Interface mutations in a nanobody against an Aspergillus YceI-like protein

The starting design was a 125-residue nanobody modelled against a mostly β-strand surface of an Aspergillus lipid/polyisoprenoid-binding YceI-like domain-containing protein.

Target: MPTSYGTLQWVAPNRANAKFDIDGVDTTCAMTINGAVPNFGSSEATLNFQDTDQLSGTRSFDGHIGRGDFETDFDNAPKIQGDLSMPIDQYITVMGNAIWTRSF

Starting nanobody: EVQLVESGGGLVQAGGSLRLFCAASGFTFSDSIMAWLRQAPGKRREWVAYILPRGYSEYADSVRDRFTISRDNAKNTVSLQMNSLKPEDTAIYFCAAPEEGRRTVNFDADDFDHWGQGTQVTVSS

Modelled complex:
């Protein structure tokens, strides 16, 4: 199973951005969270996926952020996970929608 | 030139512990994914654990909660602490890394550019 590593960055209480380089192609996931999450900075992230066709369009996700780690599972199977560089005091169940963009 | 040299293998009784080390040189170790893989007799090589530059780690289900991968970026070493060893853990263990700058690896396809020579771990019942 292909695995890419990159970052998950807190942008706003209800927004996070993930960034990966997949074989030279910048791949971003702009996540809108139904709820609010404290600032967790920028953390190392892995992306598990089967096919880059999964990394396109608008996808729903669910998972958690906190206390010390995160995991988000997308409705078409990809998964983003890692440890928070700035742990937060709460375990927060998250869900929402994300837009995947690949820049050739 | 890139070199990966494993050490720490040996014979251990079931239930025992062993710690493997991999010394790395010839690339920017602190920016690289590092991994341990193993090949049991008569089986395909399989990934065991990987670790990202800042320490995030993942494990194959068969070793989760028993093995711990760690790295020391100052010494350019990666290690694998193996606890509660089982006969099924008997294998040659390899340290591996992708080519510098690669950020995507297919662990199921032996998708690494650099490999150590391996160290034998034998777990007796």
């Amino acid at each position: 199973m292909p695995t890419s590593y990159g970052t998950l960055q807190w942008v706003a209480p209800n927004r996070a951005n993930a960034k990966f380089d997949i074989d030279g192609v910048d791949t971003t996931c702009a996540m809108t969270i139904n709820g609010a999450v404290p600032n967790f900075g920028s953390s190392e992230a892995t992306l598990n996926f089967q096919d880059t066709d999964q990394l396109s369009g608008t996808r729903s996700f669910d998972g958690h952020i906190g206390r010390g780690d995160f995991e988000t599972d997308f409705d078409n199977a990809p998964k983003i996970q890692g440890d928070l560089s700035m742990p937060i005091d709460q375990y927060i169940t998250v869900m929402g929608n994300a837009i995947w963009t690949r820049s050739f | 030139e890139v070199q990966l040299v494993e050490s720490g293998g040996g014979l251990v009784q079931a239930g025992g512990s062993l710690r493997l080390f991999c010394a790395a040189s010839g690339f920017t170790f602190s920016d690289s994914i590092m991994a341990w893989l193993r090949q049991a007799p008569g089986k395909r090589r399989e990934w065991v654990a990987y670790i990202l530059p800042r320490g995030y780690s993942e494990y194959a289900d068969s070793v989760r909660d028993r093995f711990t991968i760690s790295r020391d970026n100052a010494k350019n070493t990666v290690s694998l602490q193996m606890n509660s060893l089982k006969p099924e853990d008997t294998a040659i263990y390899f340290c591996a890394a992708p080519e510098e700058g690669r950020r995507t690896v297919n662990f199921d396809a032996d998708d690494f550019d650099h490999w150590g020579q391996g160290t034998q771990v034998t777990v007796s019942s």

Numbering is sequential along each chain, not by an antibody scheme. The binder's CDR3 ran alongside the target's N-terminal stretch, M1 to Y5, pairing backbones with T3 and Y5. CDR2 covered target E44, T46 and Q81 to D83, and all three CDRs met around target Y5. All structures and binding changes here were computed, not measured. Each variant was built on and compared with the best design so far, called the template.

1. The first variant combined T104N and N106Y, and was predicted to be a far looser binder than the template. In CDR3, T104 had hydrogen-bonded to target S4 and the D21 backbone while resting against S4, I22 and F49. Binder N106 had bonded to the target's M1 backbone and touched P2. Larger side chains may have disrupted these bonds, but the variant could not be placed reliably, and neither mutation was tested alone.

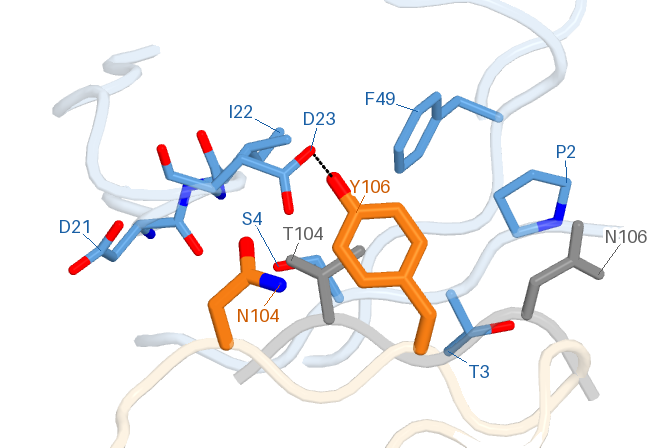
T104N and N106Y near target P2, S4, D21 and F49, with old side chains gray, new ones orange and target residues blue. Each close-up shows one of several predicted models, with close polar atoms joined by dashes; the text counts only contacts that most of the models share.

2. P53H was computed to be strongly unfavorable for binding. This CDR2 proline had lain against target Y5, and no dependable complex emerged with histidine. Proline both restrains a loop and stacks well on aromatic rings, so either role may have been missed.

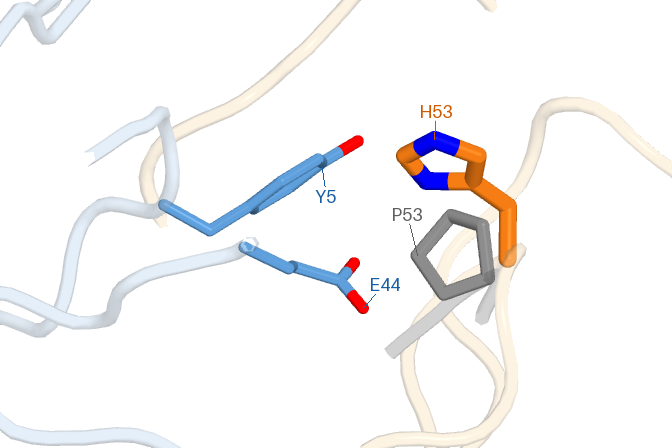
P53H beside target Y5 and E44.

3. According to the model, Y56R with R102K likely diminished binding greatly. In CDR2, Y56 had spread over target T46, Q81, G82 and D83, whereas R102 in CDR3 only grazed target Y5. Losing the broad ring seemed the likelier cause, though the mutations were not separated and the new contacts were uncertain.

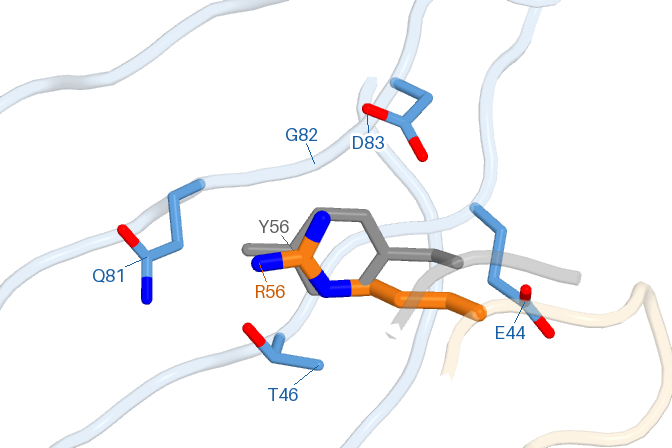
Y56R with target E44, T46 and Q81 to D83.

4. In the model, L52Y appeared to leave the nanobody much worse at binding. L52 in CDR2 had nestled among target Y5, E44 and T46. The variant had no convincing placement, perhaps because tyrosine was too long and rigid for that space.

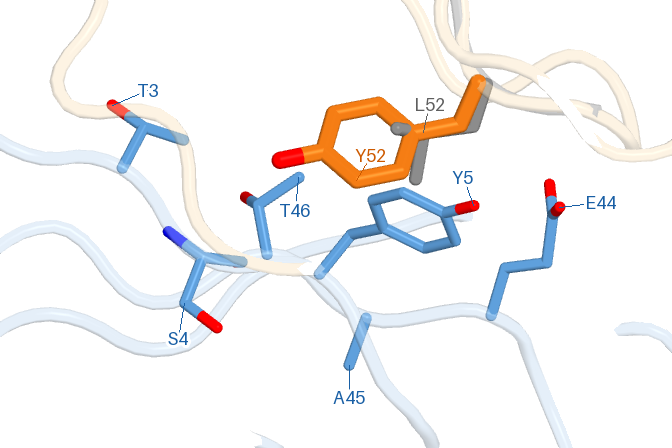
L52Y laid onto the template's pose, among target Y5, E44 and T46.

5. Predicted affinity after T104Q and D108T turned out far lower. The template had used T104 to bond with target S4 and D21, and D108, also in CDR3, to bond with the target's M1 backbone. Both replacements could still form hydrogen bonds, but possibly with the wrong reach. Without a trustworthy structure or single mutations, their effects could not be untangled.

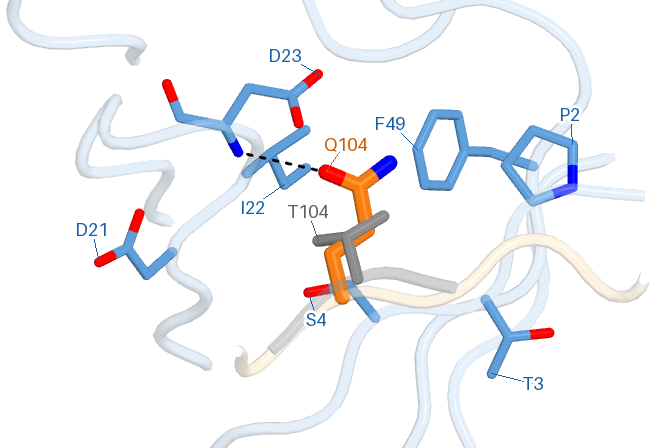
T104Q near target S4, D21, I22 and F49.

6. Next came P53N, which gave a looser predicted binder than the template. The drop was less severe than with histidine, though the binding geometry was again unclear. Asparagine offered neither a ring to lay against target Y5 nor proline's backbone restraint, which could account for the loss.

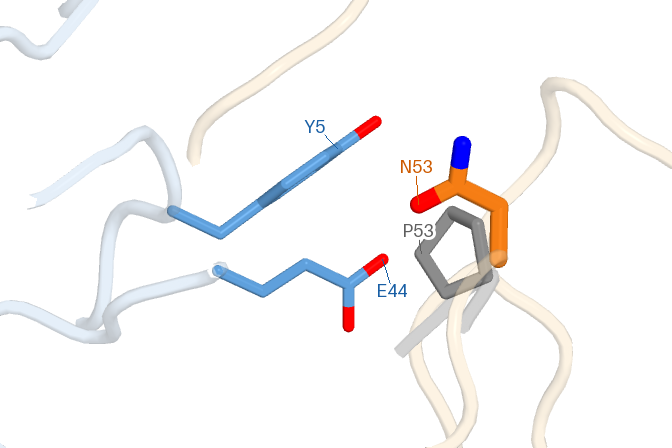
P53N next to target Y5 and E44.

7. L52S was highly unfavorable for modelled binding. No reliable contacts could be assigned to serine, which was probably too small and polar to fill leucine's place among target Y5, E44 and T46. Together with L52Y, this suggested a site that needed a close match in size.

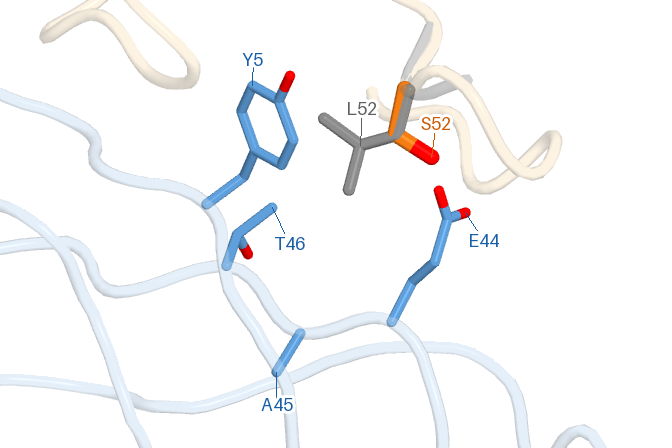
L52S overlaid on the template's pose, with target Y5, E44 and T46.

8. The calculation indicated that V105T likely weakened binding sharply. V105 in CDR3 had paired its backbone with that of target T3, and the variant lacked a well-defined position on the target. Threonine has nearly valine's shape and could make the same backbone bond, so the contacts did not explain the result.

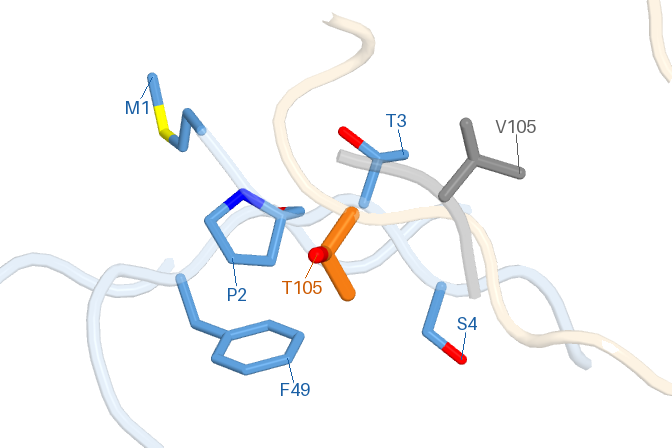
V105T superimposed on the template's pose, near target M1 to S4 and F49.

9. D31N with Y50W appeared to make the nanobody a far poorer binder in the model. D31 in CDR1 had bonded to target Y5 through its own backbone, which asparagine could also do. Y50 in CDR2 had leaned on target T46, where a bulkier tryptophan may not have fitted. The complex was too uncertain to check this, and either mutation could have contributed.

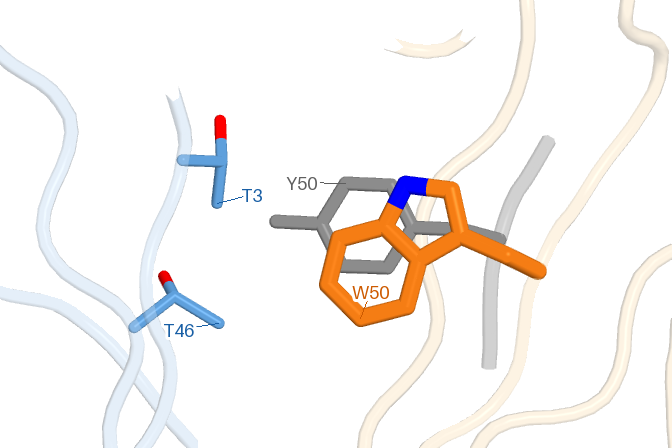
Y50W beside target T3 and T46.

10. Computed affinity following T104S came out much lower. Serine kept the hydroxyl that could bond to target S4 and D21, yet no credible bound arrangement was found. The missing methyl group had presumably helped fill the space by target I22 and F49, or held the hydroxyl in position.

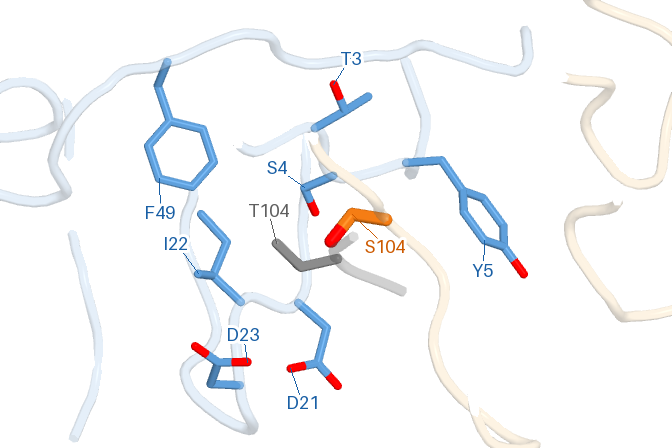
T104S laid onto the template's pose, with target S4, D21, I22 and F49.

11. Pairing Y56R with T104S produced a binder expected to be far looser than the template. This removed both the ring over target T46 and Q81 to D83 and the methyl near target F49, and left the docking unresolved. T104S alone had already caused a large loss, so the result said little about arginine except that it provided no rescue.

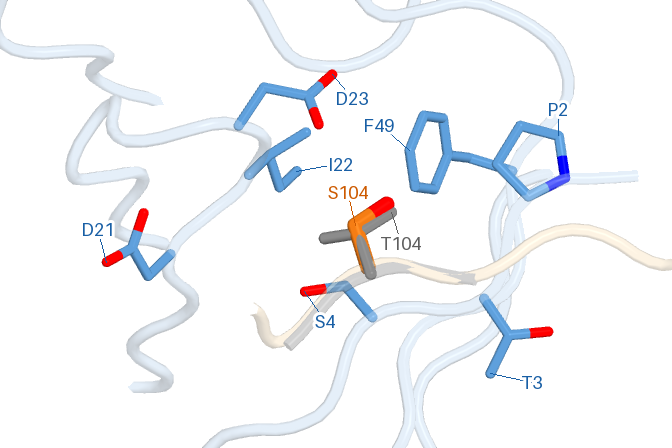
T104S among target S4, D21, I22 and F49.

12. R54L with F107L was predicted to be favorable for binding, and this variant became the template. In CDR2, L54 kept arginine's backbone hydrogen bond and its packing against target E44. The arginine had formed no salt bridge there, so its charge may have been dispensable. In CDR3, L107 still touched target T3 and added a backbone-to-backbone bond with M1, perhaps because the smaller side chain let the chains draw closer. Binder Y56 also gained packing against target E44. The improvement could be credited only to the pair.

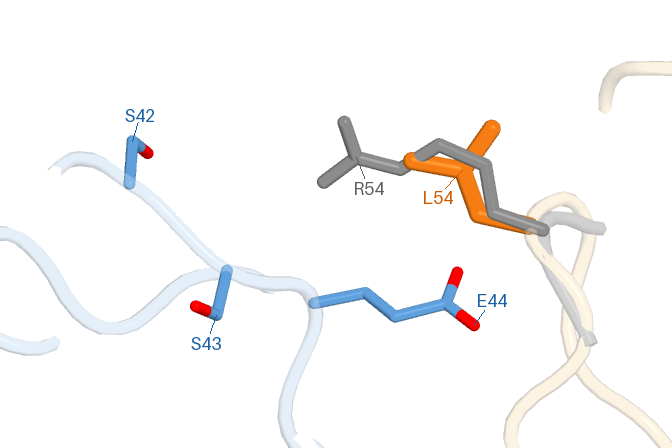
R54L alongside target S42, S43 and E44.

13. Going by the model, P53F on the new template likely reduced binding severely. Phenylalanine might have replaced proline's contact with target Y5, but no clear binding mode emerged. With histidine and asparagine also disfavored, proline's compact, constrained shape seemed to matter more than simply having a ring.

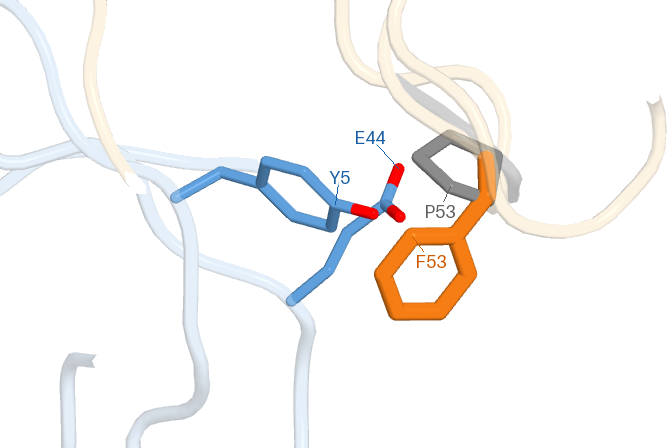
P53F overlaid on the template's pose, by target Y5 and E44.

14. L52R appeared to leave the modelled nanobody much less able to bind. Leucine had touched target E44 as well as Y5 and T46, but that nearby acid did not secure a reliable fit for arginine. A long, charged side chain probably suited this snug site poorly.

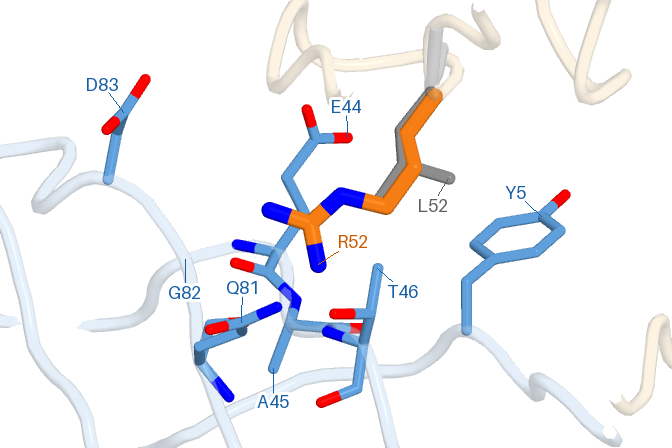
L52R placed on the template's pose, with target Y5, E44, T46 and Q81 to D83.

15. Expected affinity after L107S turned out far lower. L107 had rested on target T3 and paired its backbone with M1, while serine's contacts could not be established. Since both phenylalanine and leucine had covered T3, some hydrophobic bulk seemed necessary to hold this part of CDR3 down.

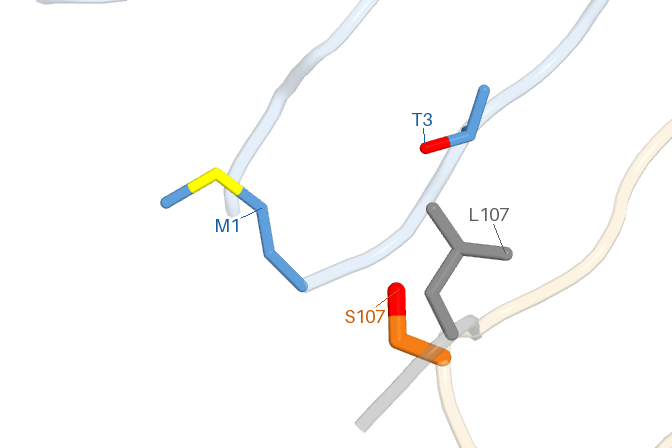
L107S near target M1 and T3.

16. With Y56P, the resulting binder was predicted to be much looser than the template. Y56 had touched target E44, T46 and Q81 to D83, and bonded to E44 through its backbone. Proline lacks both the aromatic surface and a backbone NH, and may also have bent CDR2, although no dependable structure was available to tell.

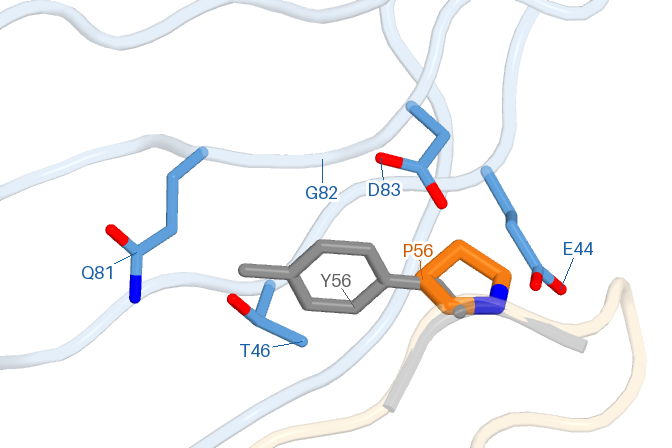
Y56P superimposed on the template's pose, with target E44, T46 and Q81 to D83.

17. I33L was favorable for computed binding and was carried forward. This CDR1 position lay against target Y5 both before and after. Moving the side chain's branch point outward may have improved the fit to the ring, but the contacts alone did not explain the gain.

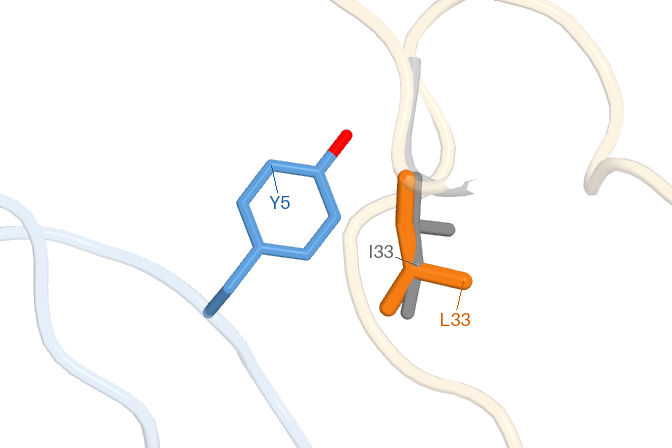
I33L beside target Y5.

The best design overall was variant 17, carrying I33L, R54L and F107L. It was predicted to bind far better than the start, with moderate confidence in the modelled interface.

Final nanobody: EVQLVESGGGLVQAGGSLRLFCAASGFTFSDSLMAWLRQAPGKRREWVAYILPLGYSEYADSVRDRFTISRDNAKNTVSLQMNSLKPEDTAIYFCAAPEEGRRTVNLDADDFDHWGQGTQVTVSS

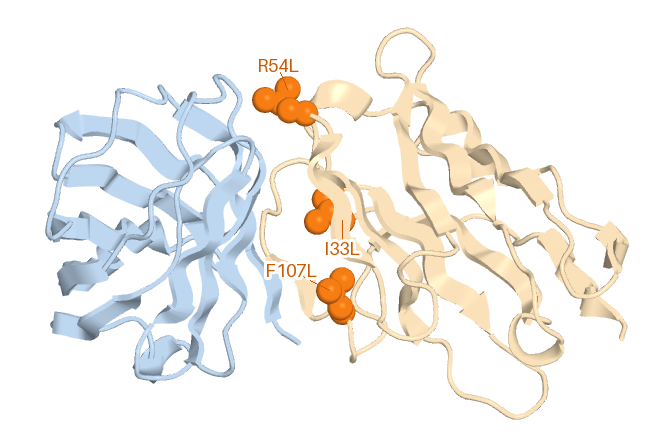
The final complex, with the target pale blue, the binder pale orange and side chains that differ from the start as orange spheres.

The predictions favored a binder that surrounded target Y5 with compact nonpolar side chains: leucine at 33 and 52, and proline at 53. They also favored keeping binder Y56 across target E44, T46 and Q81 to D83. Along the target's N-terminal strand, CDR3 did best with threonine at 104, valine at 105 and a hydrophobic residue at 107, where leucine was preferred in combination with leucine at 54.

The changes to avoid were larger, smaller or charged residues at 52, replacement of P53 or Y56, and serine at 107. Even the conservative T104S and V105T carried large predicted penalties, so chemical similarity was a poor guide to what this interface would tolerate.